The target is a Rieske (2Fe-2S) protein from a Planctomycetota bacterium, or possibly one domain of it, and the starting design is a 76-residue minibinder.

Target sequence: MPLVRLCSIEEAPAPGKGAHFDVGDGPGIALFNVNGEFRAVEDNCPHMHAPLHDAICARGVITCLWHGWQFDLKTGVSLMSDRIRVKIYDVRLEGNAVFVDVPVSV

Starting design: QHLWERHLERFREYFARDDSPEVRRRVRERAEIILQVAERLRRIPGFTDEEIAEIARQLVRHATREIERLIERLNQ

Predicted structure:
């Protein structure tokens, strides 16, 4: 299970903010800071492929800017339907860096 | 009377003079999205009217920029 380094802690988003990180050849990862805890999701809204790193983040809920789709960052589940989800990644802090666990599945 | 409703009112007024059917449709669509976002957040315990209003303000700002770009394209 590969750990992928996203950034140093100093480069990580401030509380209430998100940032984009390229990982492989997919849409990348949106990393959010929720009151000092980092949450990571695929940087791709399932509706129209909007970037999620720009989403409005409050109380662990992100709101996509394009069409207002909303997701719980802890679970990846949409506030609109349990059948709508974004992929989430486990975040690990090691040393002065932020990592995500990106399972490679074929 | 919710604080976020003022943001929607100002958003509609900002574009009220544009007669383009495409602009009017986009304004209606964006206002409905923002309304639905606010209504969903009101059901979450702990979200305050002030927090919802700030989210609505940011959505309005984004929607306004999109519609201004649309108007520029239509005028080319």
């Amino acid at each position: 299970m590969p750990l992928v380094r996203l950034c140093s802690i100093e480069e990580a988003p401030a509380p209430g903010k998100g940032a984009h990180f390229d990982v492989g050849d997919g849409p990348g990862i949106a990393l959010f800071n929720v009151n000092g805890e980092f949450r990571a999701v695929e940087d791709n809204c399932p509706h129209m492929h909007a970037p999620l790193h720009d989403a409005i983040c409050a109380r662990g809920v992100i709101t996509c800017l394009w069409h207002g789709w909303q997701f719980d960052l802890k679970t990846g589940v949409s506030l609109m339907s349990d059948r709508i989800r974004v992929k989430i990644y486990d975040v690990r802090l090691e040393g002065n860096a932020v990592f995500v666990d990106v399972p490679v599945s074929v | 009377q919710h604080l976020w409703e003022r943001h929607l009112e100002r958003f509609r007024e900002y574009f009220a003079r544009d007669d383009s059917p495409e602009v009017r449709r986009r304004v209606r669509e964006r206002a409905e999205i923002i309304l639905q976002v606010a209504e969903r957040l009101r059901r979450i315990p702990g979200f305050t009217d002030e927090e919802i209003a700030e989210i609505a303000r940011q959505l309005v700002r984004h929607a306004t920029r999109e519609i201004e770009r649309l108007i520029e394209r239509l005028n080319q």

The binder meets the target with its second and third helices and the loop between them. Along helix 2, Arg30 hydrogen-bonds to the backbone of target Trp66, Ile33 rests against target His67, and Val37 covers target Thr63, Gly68 and Gln70. Binder Arg40 hydrogen-bonds to target Gln70 and the Gly68 backbone, while binder Leu41 leans on Gln70.

In the binder's loop, Ile44 touches target Leu79, the backbone of Gly46 bonds to target Arg59, and Phe47 lies over target Ala58, Arg59 and Val61. Helix 3 adds a salt bridge from Glu51 to target Arg59, and its Ile55, Gln58, Leu59 and His62 line a stretch that includes target Ile56 and Leu65.

All structures and binding effects here are computed predictions, and however plausible, none has been measured. Each round starts from the baseline, the best design so far, and every swap is in the binder.

## Round 1: position 41

The predicted effect on affinity of lysine in place of Leu41 is strongly detrimental. The lysine keeps leucine's contact with target Gln70 and adds a hydrogen bond to target Thr63. Around it, though, binder Val37 and Arg40 lose their hold on Gln70, and binder Leu59 leaves Thr63. A charged group here seems to unsettle its neighbours by more than the new bond repays.

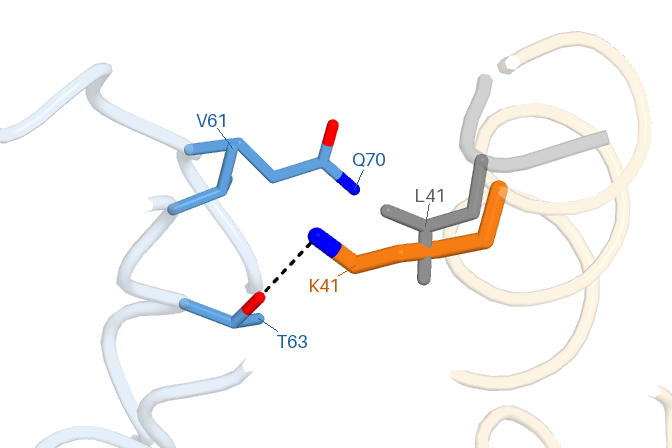
Lysine in place of Leu41 near target Val61, Thr63 and Gln70, with the old side chain gray, the new one orange and target residues blue. Dashes in these pictures mark polar contacts in a single prediction; some don't hold up in repeat predictions, and the text doesn't count them.

## Round 2: position 47

The variant with leucine in place of Phe47 is predicted to be a weaker binder than the baseline. The ring spans target Ala58, Arg59 and Val61, whereas leucine reaches only Arg59. Binder Ile44 picks up Val61, but contacts fade between binder Val37 and target Gln70 and between binder Glu51 and target Arg59. This shallow-sounding change in size probably matters because the patch needs a broad side chain to cover it.

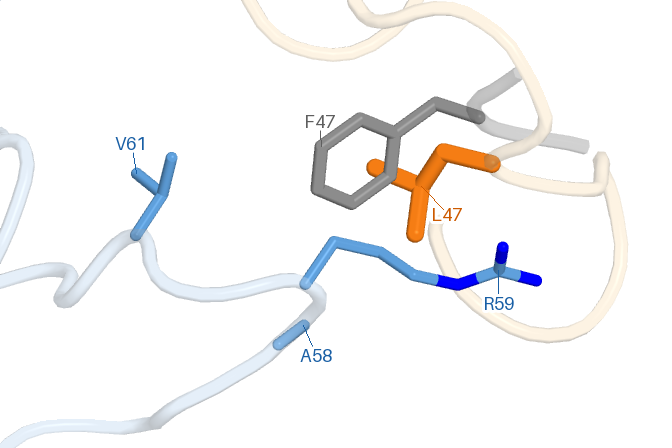
Leucine in place of Phe47, with target Ala58, Arg59 and Val61.

## Round 3: position 37

With isoleucine in place of Val37, modelled affinity falls sharply from the baseline. Isoleucine still meets target Thr63 and Gly68 but loses Gln70. It is only one carbon larger than valine, which suggests that there is little spare room where the helix crosses the target's strands.

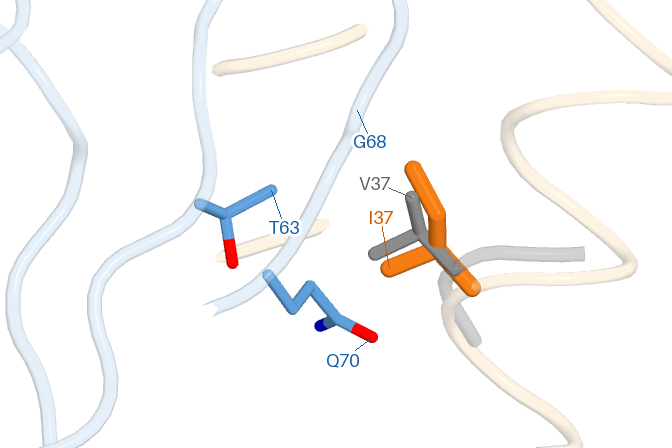
Isoleucine in place of Val37, with target Thr63, Gly68 and Gln70.

## Round 4: positions 40 and 47

Asparagine in place of Arg40, together with arginine in place of Phe47, gives predicted binding judged far worse than the baseline's. The short asparagine loses the hydrogen bonds to target Gly68 and Gln70 and only grazes Gln70 and Met80. The new arginine gives up target Ala58 and Val61 and brings a positive charge close to target Arg59. Either change could be costly, and their shares cannot be separated.

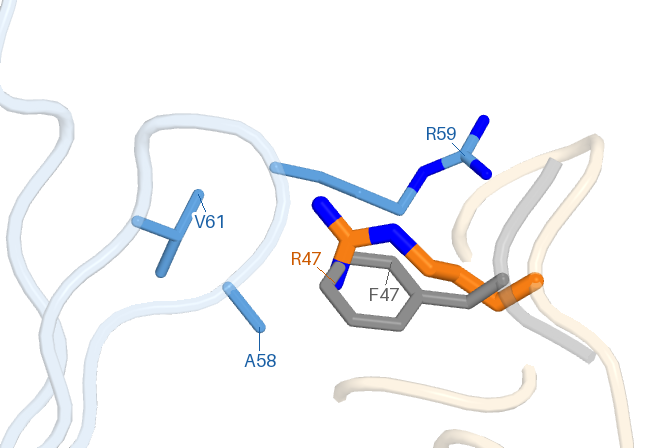
Arginine in place of Phe47, with target Ala58, Arg59 and Val61.

## Round 5: position 33

No effect on affinity is expected from threonine in place of Ile33. Both side chains branch at the same point and both rest against target His67, so a smaller, more polar residue appears adequate for this contact. The baseline keeps isoleucine.

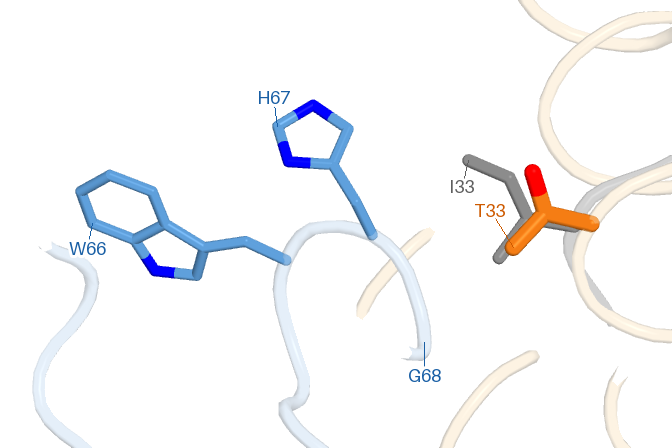
Threonine in place of Ile33, with target Trp66, His67 and Gly68.

## Round 6: positions 37 and 44

The variant with alanine in place of Val37 and arginine in place of Ile44 is predicted to be a stronger binder than the baseline. Alanine gives up valine's side-chain contacts, and its backbone hydrogen-bonds to target Gln70. Arginine keeps isoleucine's contact with target Leu79, extends to Val61 and forms a salt bridge with Asp72. Its long stem and charged tip suit a nonpolar patch bordered by an acid, though neither swap can take the credit alone. Both enter the baseline.

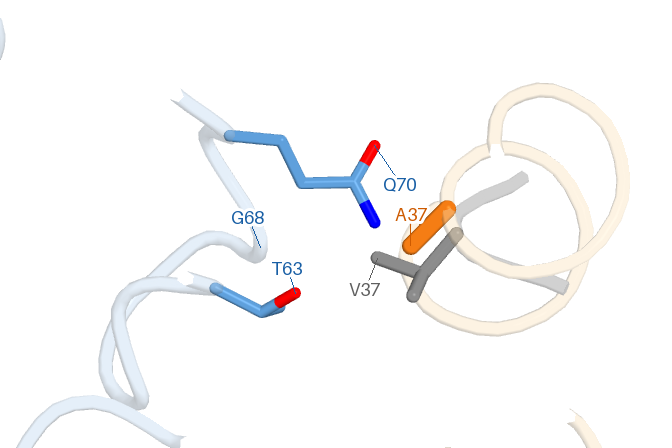
Alanine in place of Val37, with target Thr63, Gly68 and Gln70.

## Round 7: positions 30 and 44

With glutamine in place of Arg30 and threonine in place of Arg44, computed affinity stays about level with the baseline. Glutamine loses the hydrogen bond to the backbone of target Trp66. Threonine loses target Val61 and the Asp72 salt bridge, and just brushes Leu79. The contacts do not explain why these losses cost so little, and they caution against treating that salt bridge as essential. Both arginines stay.

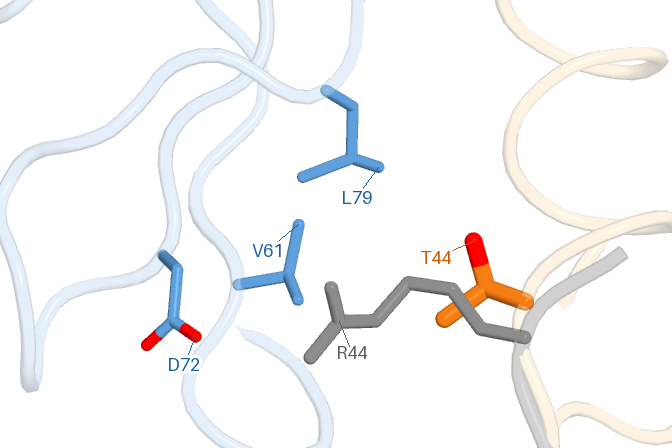
Threonine in place of Arg44, with target Val61, Asp72 and Leu79.

## Round 8: position 55

Valine in place of Ile55 gives predicted binding judged better than the baseline's. Valine keeps the contact with target Ile56 and, despite being shorter, gains one with target Thr63. Removing a carbon may let helix 3 settle more snugly against these strand residues. Val55 joins the baseline.

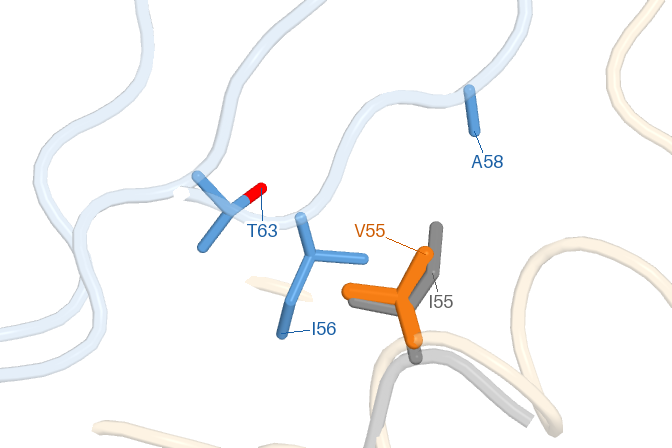
Valine in place of Ile55, with target Ile56, Ala58 and Thr63.

## Round 9: positions 37 and 40

The expected effect of glycine in place of Ala37, combined with glutamate in place of Arg40, is strongly detrimental. Glycine keeps the backbone hydrogen bond to target Gln70. Glutamate lies against target Leu79 and Met80, as arginine does in the baseline, but loses the bonds to Gly68 and Gln70. A carboxylate cannot donate hydrogen bonds as arginine does, and glycine tends to loosen a helix, so both may contribute.

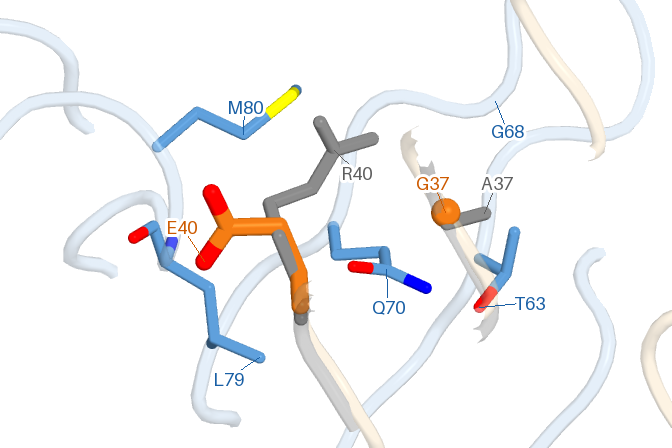
Glycine in place of Ala37 and glutamate in place of Arg40, with target Thr63, Gly68, Gln70, Leu79 and Met80.

## Round 10: position 37

The variant with valine in place of Ala37 is predicted to bind about as well as the baseline. Valine regains target Thr63, Gly68 and Gln70 but lacks alanine's backbone bond. Meanwhile, binder Leu59 loses its contact with target Leu65, and binder His62 loses its hydrogen bond there. Gains and losses seem to cancel, leaving alanine with no clear advantage in this setting. The baseline retains Ala37.

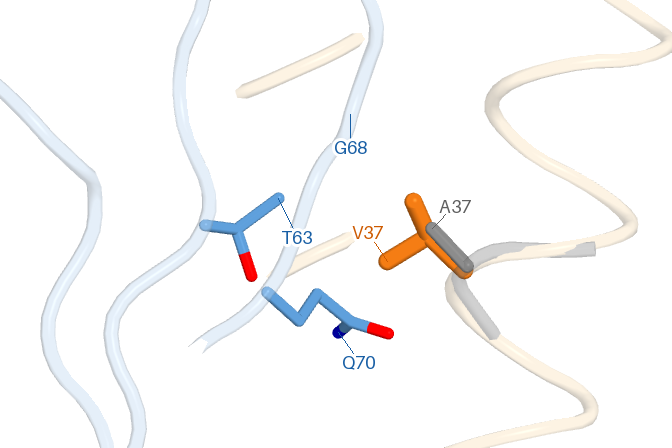
Valine in place of Ala37, with target Thr63, Gly68 and Gln70.

## Round 11: positions 30 and 62

With lysine in place of Arg30 and phenylalanine in place of His62, modelled affinity rises above the baseline. Lysine preserves the hydrogen bond to the backbone of target Trp66. Phenylalanine gives up histidine's bond to the backbone of target Leu65 and lies against both Leu65 and Trp66. A nonpolar ring is a natural partner for those side chains, but the swaps come together and the gain belongs to the pair. Both are carried forward.

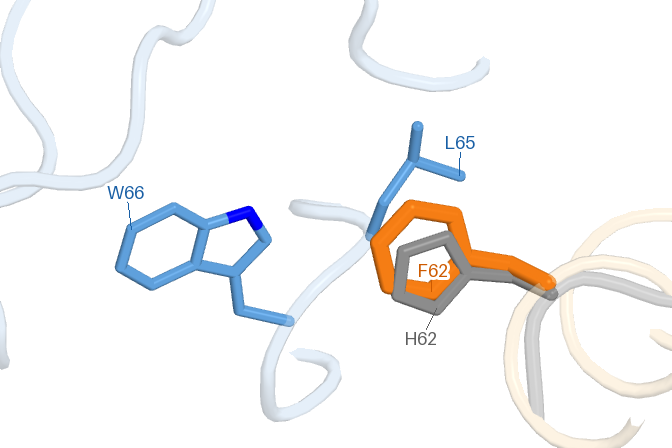
Phenylalanine in place of His62, with target Leu65 and Trp66.

## Round 12: position 37

Phenylalanine in place of Ala37 gives predicted binding judged far worse than the baseline's. The ring touches target Gln70, but the backbone hydrogen bond is gone, and binder Leu41 loses a contact it has acquired with target Val61. As with isoleucine, the likely trouble is excess bulk where the helix runs close to the target.

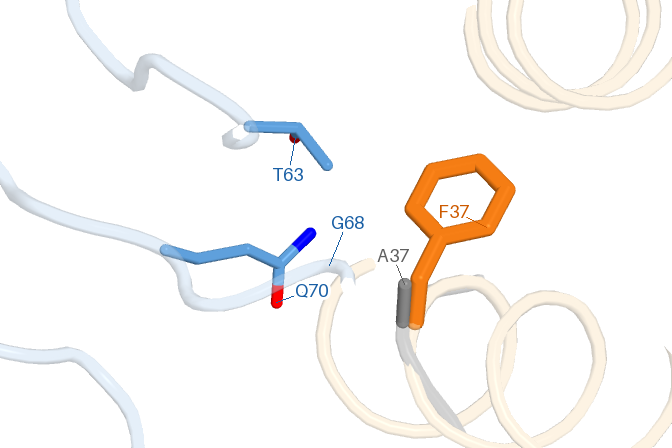
Phenylalanine in place of Ala37, with target Thr63, Gly68 and Gln70.

## Round 13: positions 37 and 55

The predicted effect of aspartate in place of Ala37, along with isoleucine in place of Val55, is strongly detrimental. Aspartate keeps the backbone bond to target Gln70 and touches Gly68, yet binder Ile33 leaves target His67 and binder Arg40 loses its bond to Gly68. Isoleucine gives up target Thr63, undoing the gain of round 8. A charge confined in the tight space at position 37 plausibly adds to that cost.

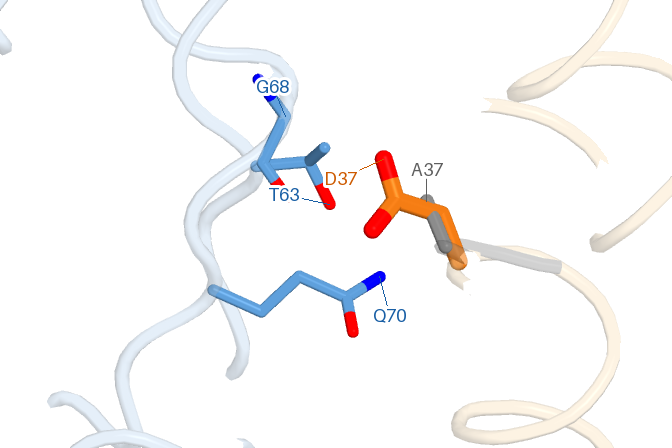
Aspartate in place of Ala37, with target Thr63, Gly68 and Gln70.

## Round 14: positions 40 and 44

The variant with isoleucine in place of Arg40 and tryptophan in place of Arg44 is expected to bind more weakly than the baseline. Isoleucine stays against target Leu79 and Met80 but cannot hydrogen-bond to Gly68 or Gln70. Tryptophan covers target Val61, Asp72 and Leu79 without a salt bridge, and binder Leu41 loses Val61. Nonpolar contact apparently does not make up for the combined polar losses.

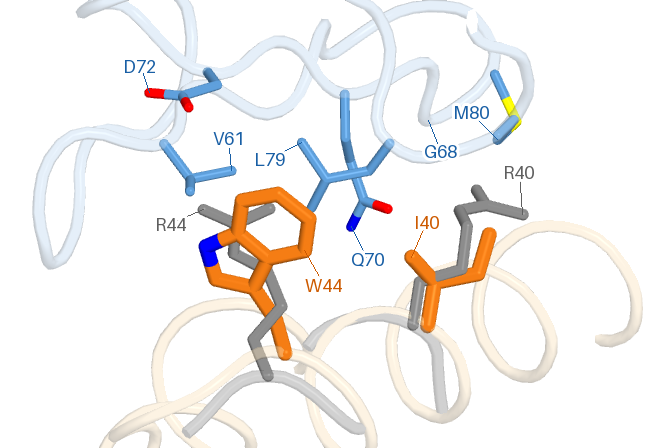
Isoleucine in place of Arg40 and tryptophan in place of Arg44, with target Val61, Gly68, Gln70, Asp72, Leu79 and Met80.

## Round 15: positions 33 and 41

With arginine in place of Ile33 and glycine in place of Leu41, predicted affinity drops far below the baseline. The variant cannot be placed reliably on the target, so its contacts are unknown. Glycine removes the side chain that meets target Val61 and Gln70, while arginine puts a long, charged one at the position facing target His67. Either could be responsible.

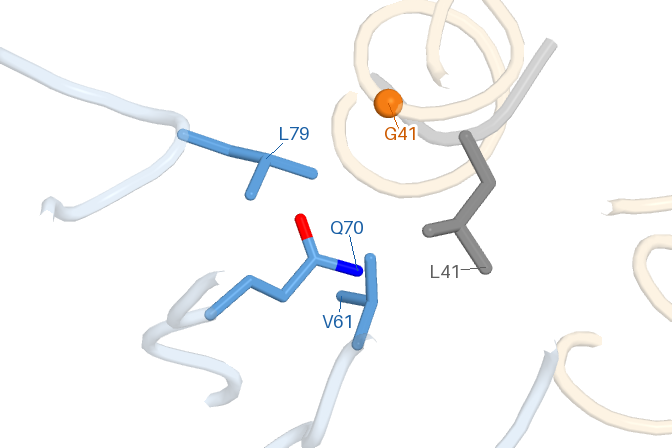
Glycine in place of Leu41, with the variant laid onto the earlier design's pose beside target Val61, Gln70 and Leu79.

## Round 16: positions 47 and 62

Leucine in place of both Phe47 and Phe62 gives computed binding judged worse than the baseline's. Leu47 again loses target Ala58 and Val61, and Leu62 keeps target Leu65 but no longer reaches Trp66. Binder Lys30 also loses its bond to Trp66, and binder Leu59 its contact with Leu65. Each leucine covers less than the ring it replaces, but round 2 shows that the swap at 47 could account for a decline by itself.

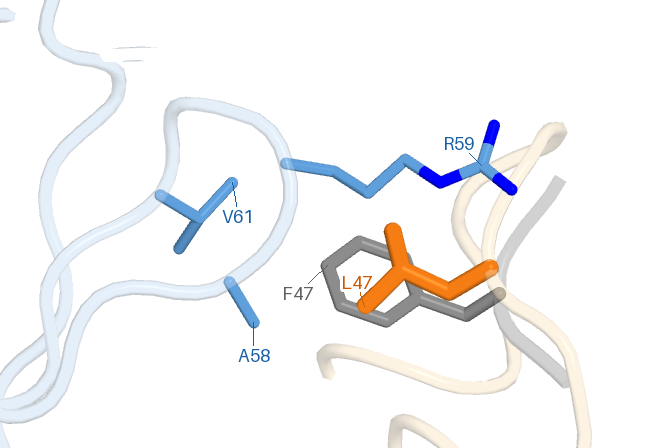
Leucine in place of Phe47, with target Ala58, Arg59 and Val61.

## Round 17: positions 40 and 47

The modelled effect of glutamine in place of Arg40, paired with glutamate in place of Phe47, is strongly detrimental. No dependable bound arrangement emerges, leaving only the old contacts to reason from. Glutamine has less reach than the arginine that bonds to target Gly68 and Gln70. Glutamate could in principle pair with target Arg59, but it is a poor cover for the nonpolar Ala58 and Val61.

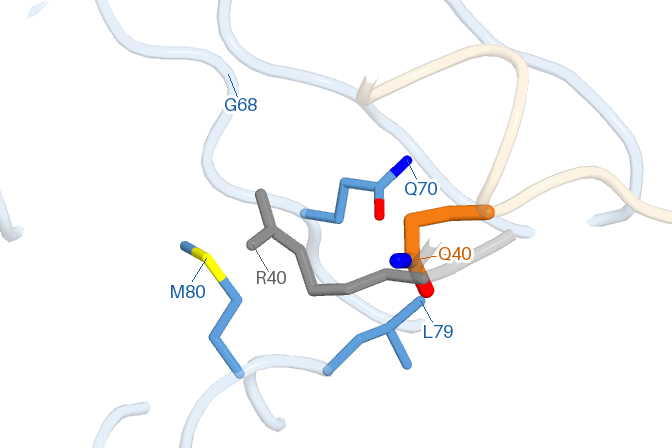
Glutamine in place of Arg40, with target Gly68, Gln70, Leu79 and Met80.

## Round 18: positions 37 and 62

The variant with leucine in place of Ala37 and arginine in place of Phe62 is predicted to be a much weaker binder than the baseline. Leucine touches target Gly68 and Gln70 and keeps the backbone bond. Arginine bonds to the backbone of target Leu65 but gives up Trp66. Along helix 2, Lys30, Ile33 and Arg40 lose their links to target Trp66, His67 and Gly68, respectively. That pattern fits crowding at position 37, although the arginine may share the blame.

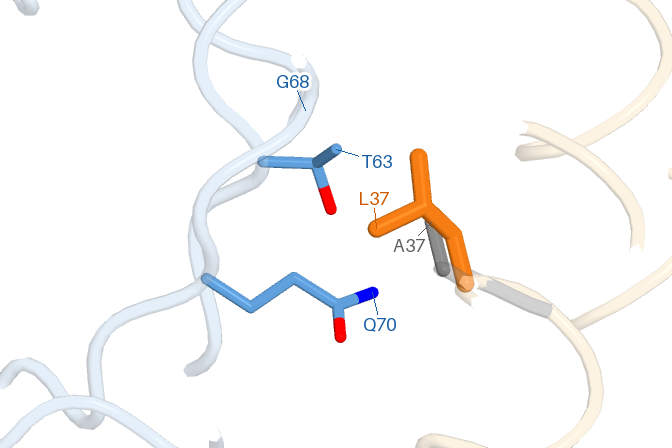
Leucine in place of Ala37, with target Thr63, Gly68 and Gln70.

## Round 19: position 40

With glutamine in place of Arg40 as the only swap, expected affinity decreases from the baseline. Glutamine retains target Leu79 but loses Met80 and the hydrogen bonds to Gly68 and Gln70, so being polar seems insufficient without arginine's reach. The decline is milder than in round 17, which suggests that glutamate at 47 does additional harm there.

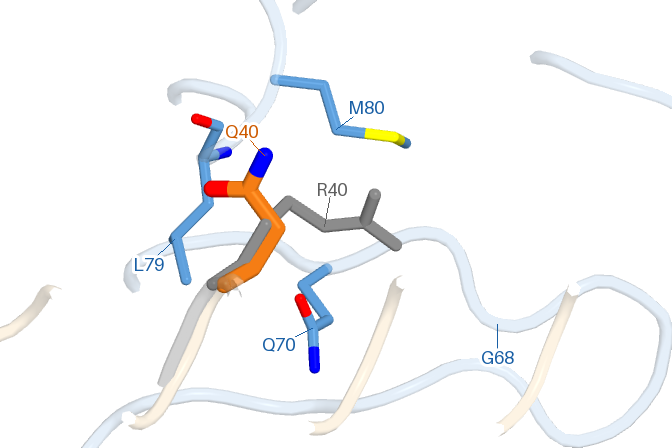
Glutamine in place of Arg40, with target Gly68, Gln70, Leu79 and Met80.

## The final design

The best design overall is the baseline set in round 11, carrying Lys30, Ala37, Arg44, Val55 and Phe62. It is predicted to bind far better than the starting design, and its interface is modelled with confidence.

Final sequence: QHLWERHLERFREYFARDDSPEVRRRVREKAEIILQAAERLRRRPGFTDEEIAEVARQLVRFATREIERLIERLNQ

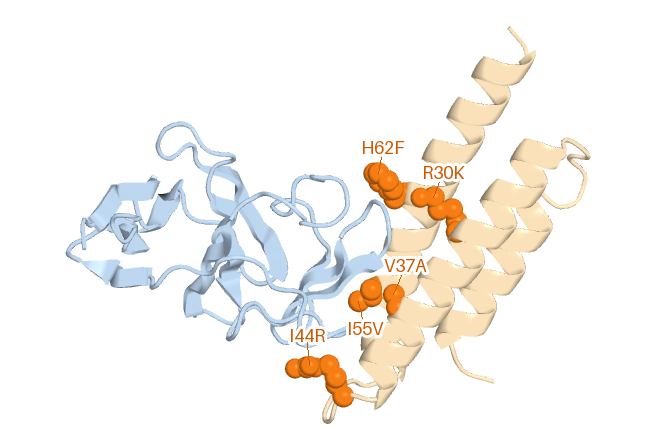
The whole final complex, with the target pale blue, the binder pale orange and the side chains that differ from the start as orange spheres.

## What this target wants

The predictions favor a binder that keeps Arg40, Leu41 and Phe47. Arginine at 40 reaches target Gln70 and the Gly68 backbone while lying along Leu79 and Met80. Leucine at 41 supplies an uncharged contact with target Val61 and Gln70, and the ring at 47 covers target Ala58, Arg59 and Val61. Every variant that replaces any of these binder residues is predicted to bind less well.

Where the helices cross the target's strands, the predictions favor compact side chains: alanine or valine at binder position 37, and valine over isoleucine at 55. Phenylalanine at 62 facing target Leu65 and Trp66, lysine at 30, and arginine at 44 near target Asp72 are also favored, though each gain comes only as part of a pair. Binder positions 30, 33 and 44 appear to allow some smaller polar residues.

The swaps to avoid, on these predictions, are anything larger than valine at 37, a shorter side chain at 40, lysine at 41, and a smaller or charged residue at 47. Glycine at 37 or 41 and aspartate at 37 are also suspect, though seen only alongside other swaps. A new hydrogen bond or a larger side chain deserves little trust if it costs the neighbouring residues their contacts.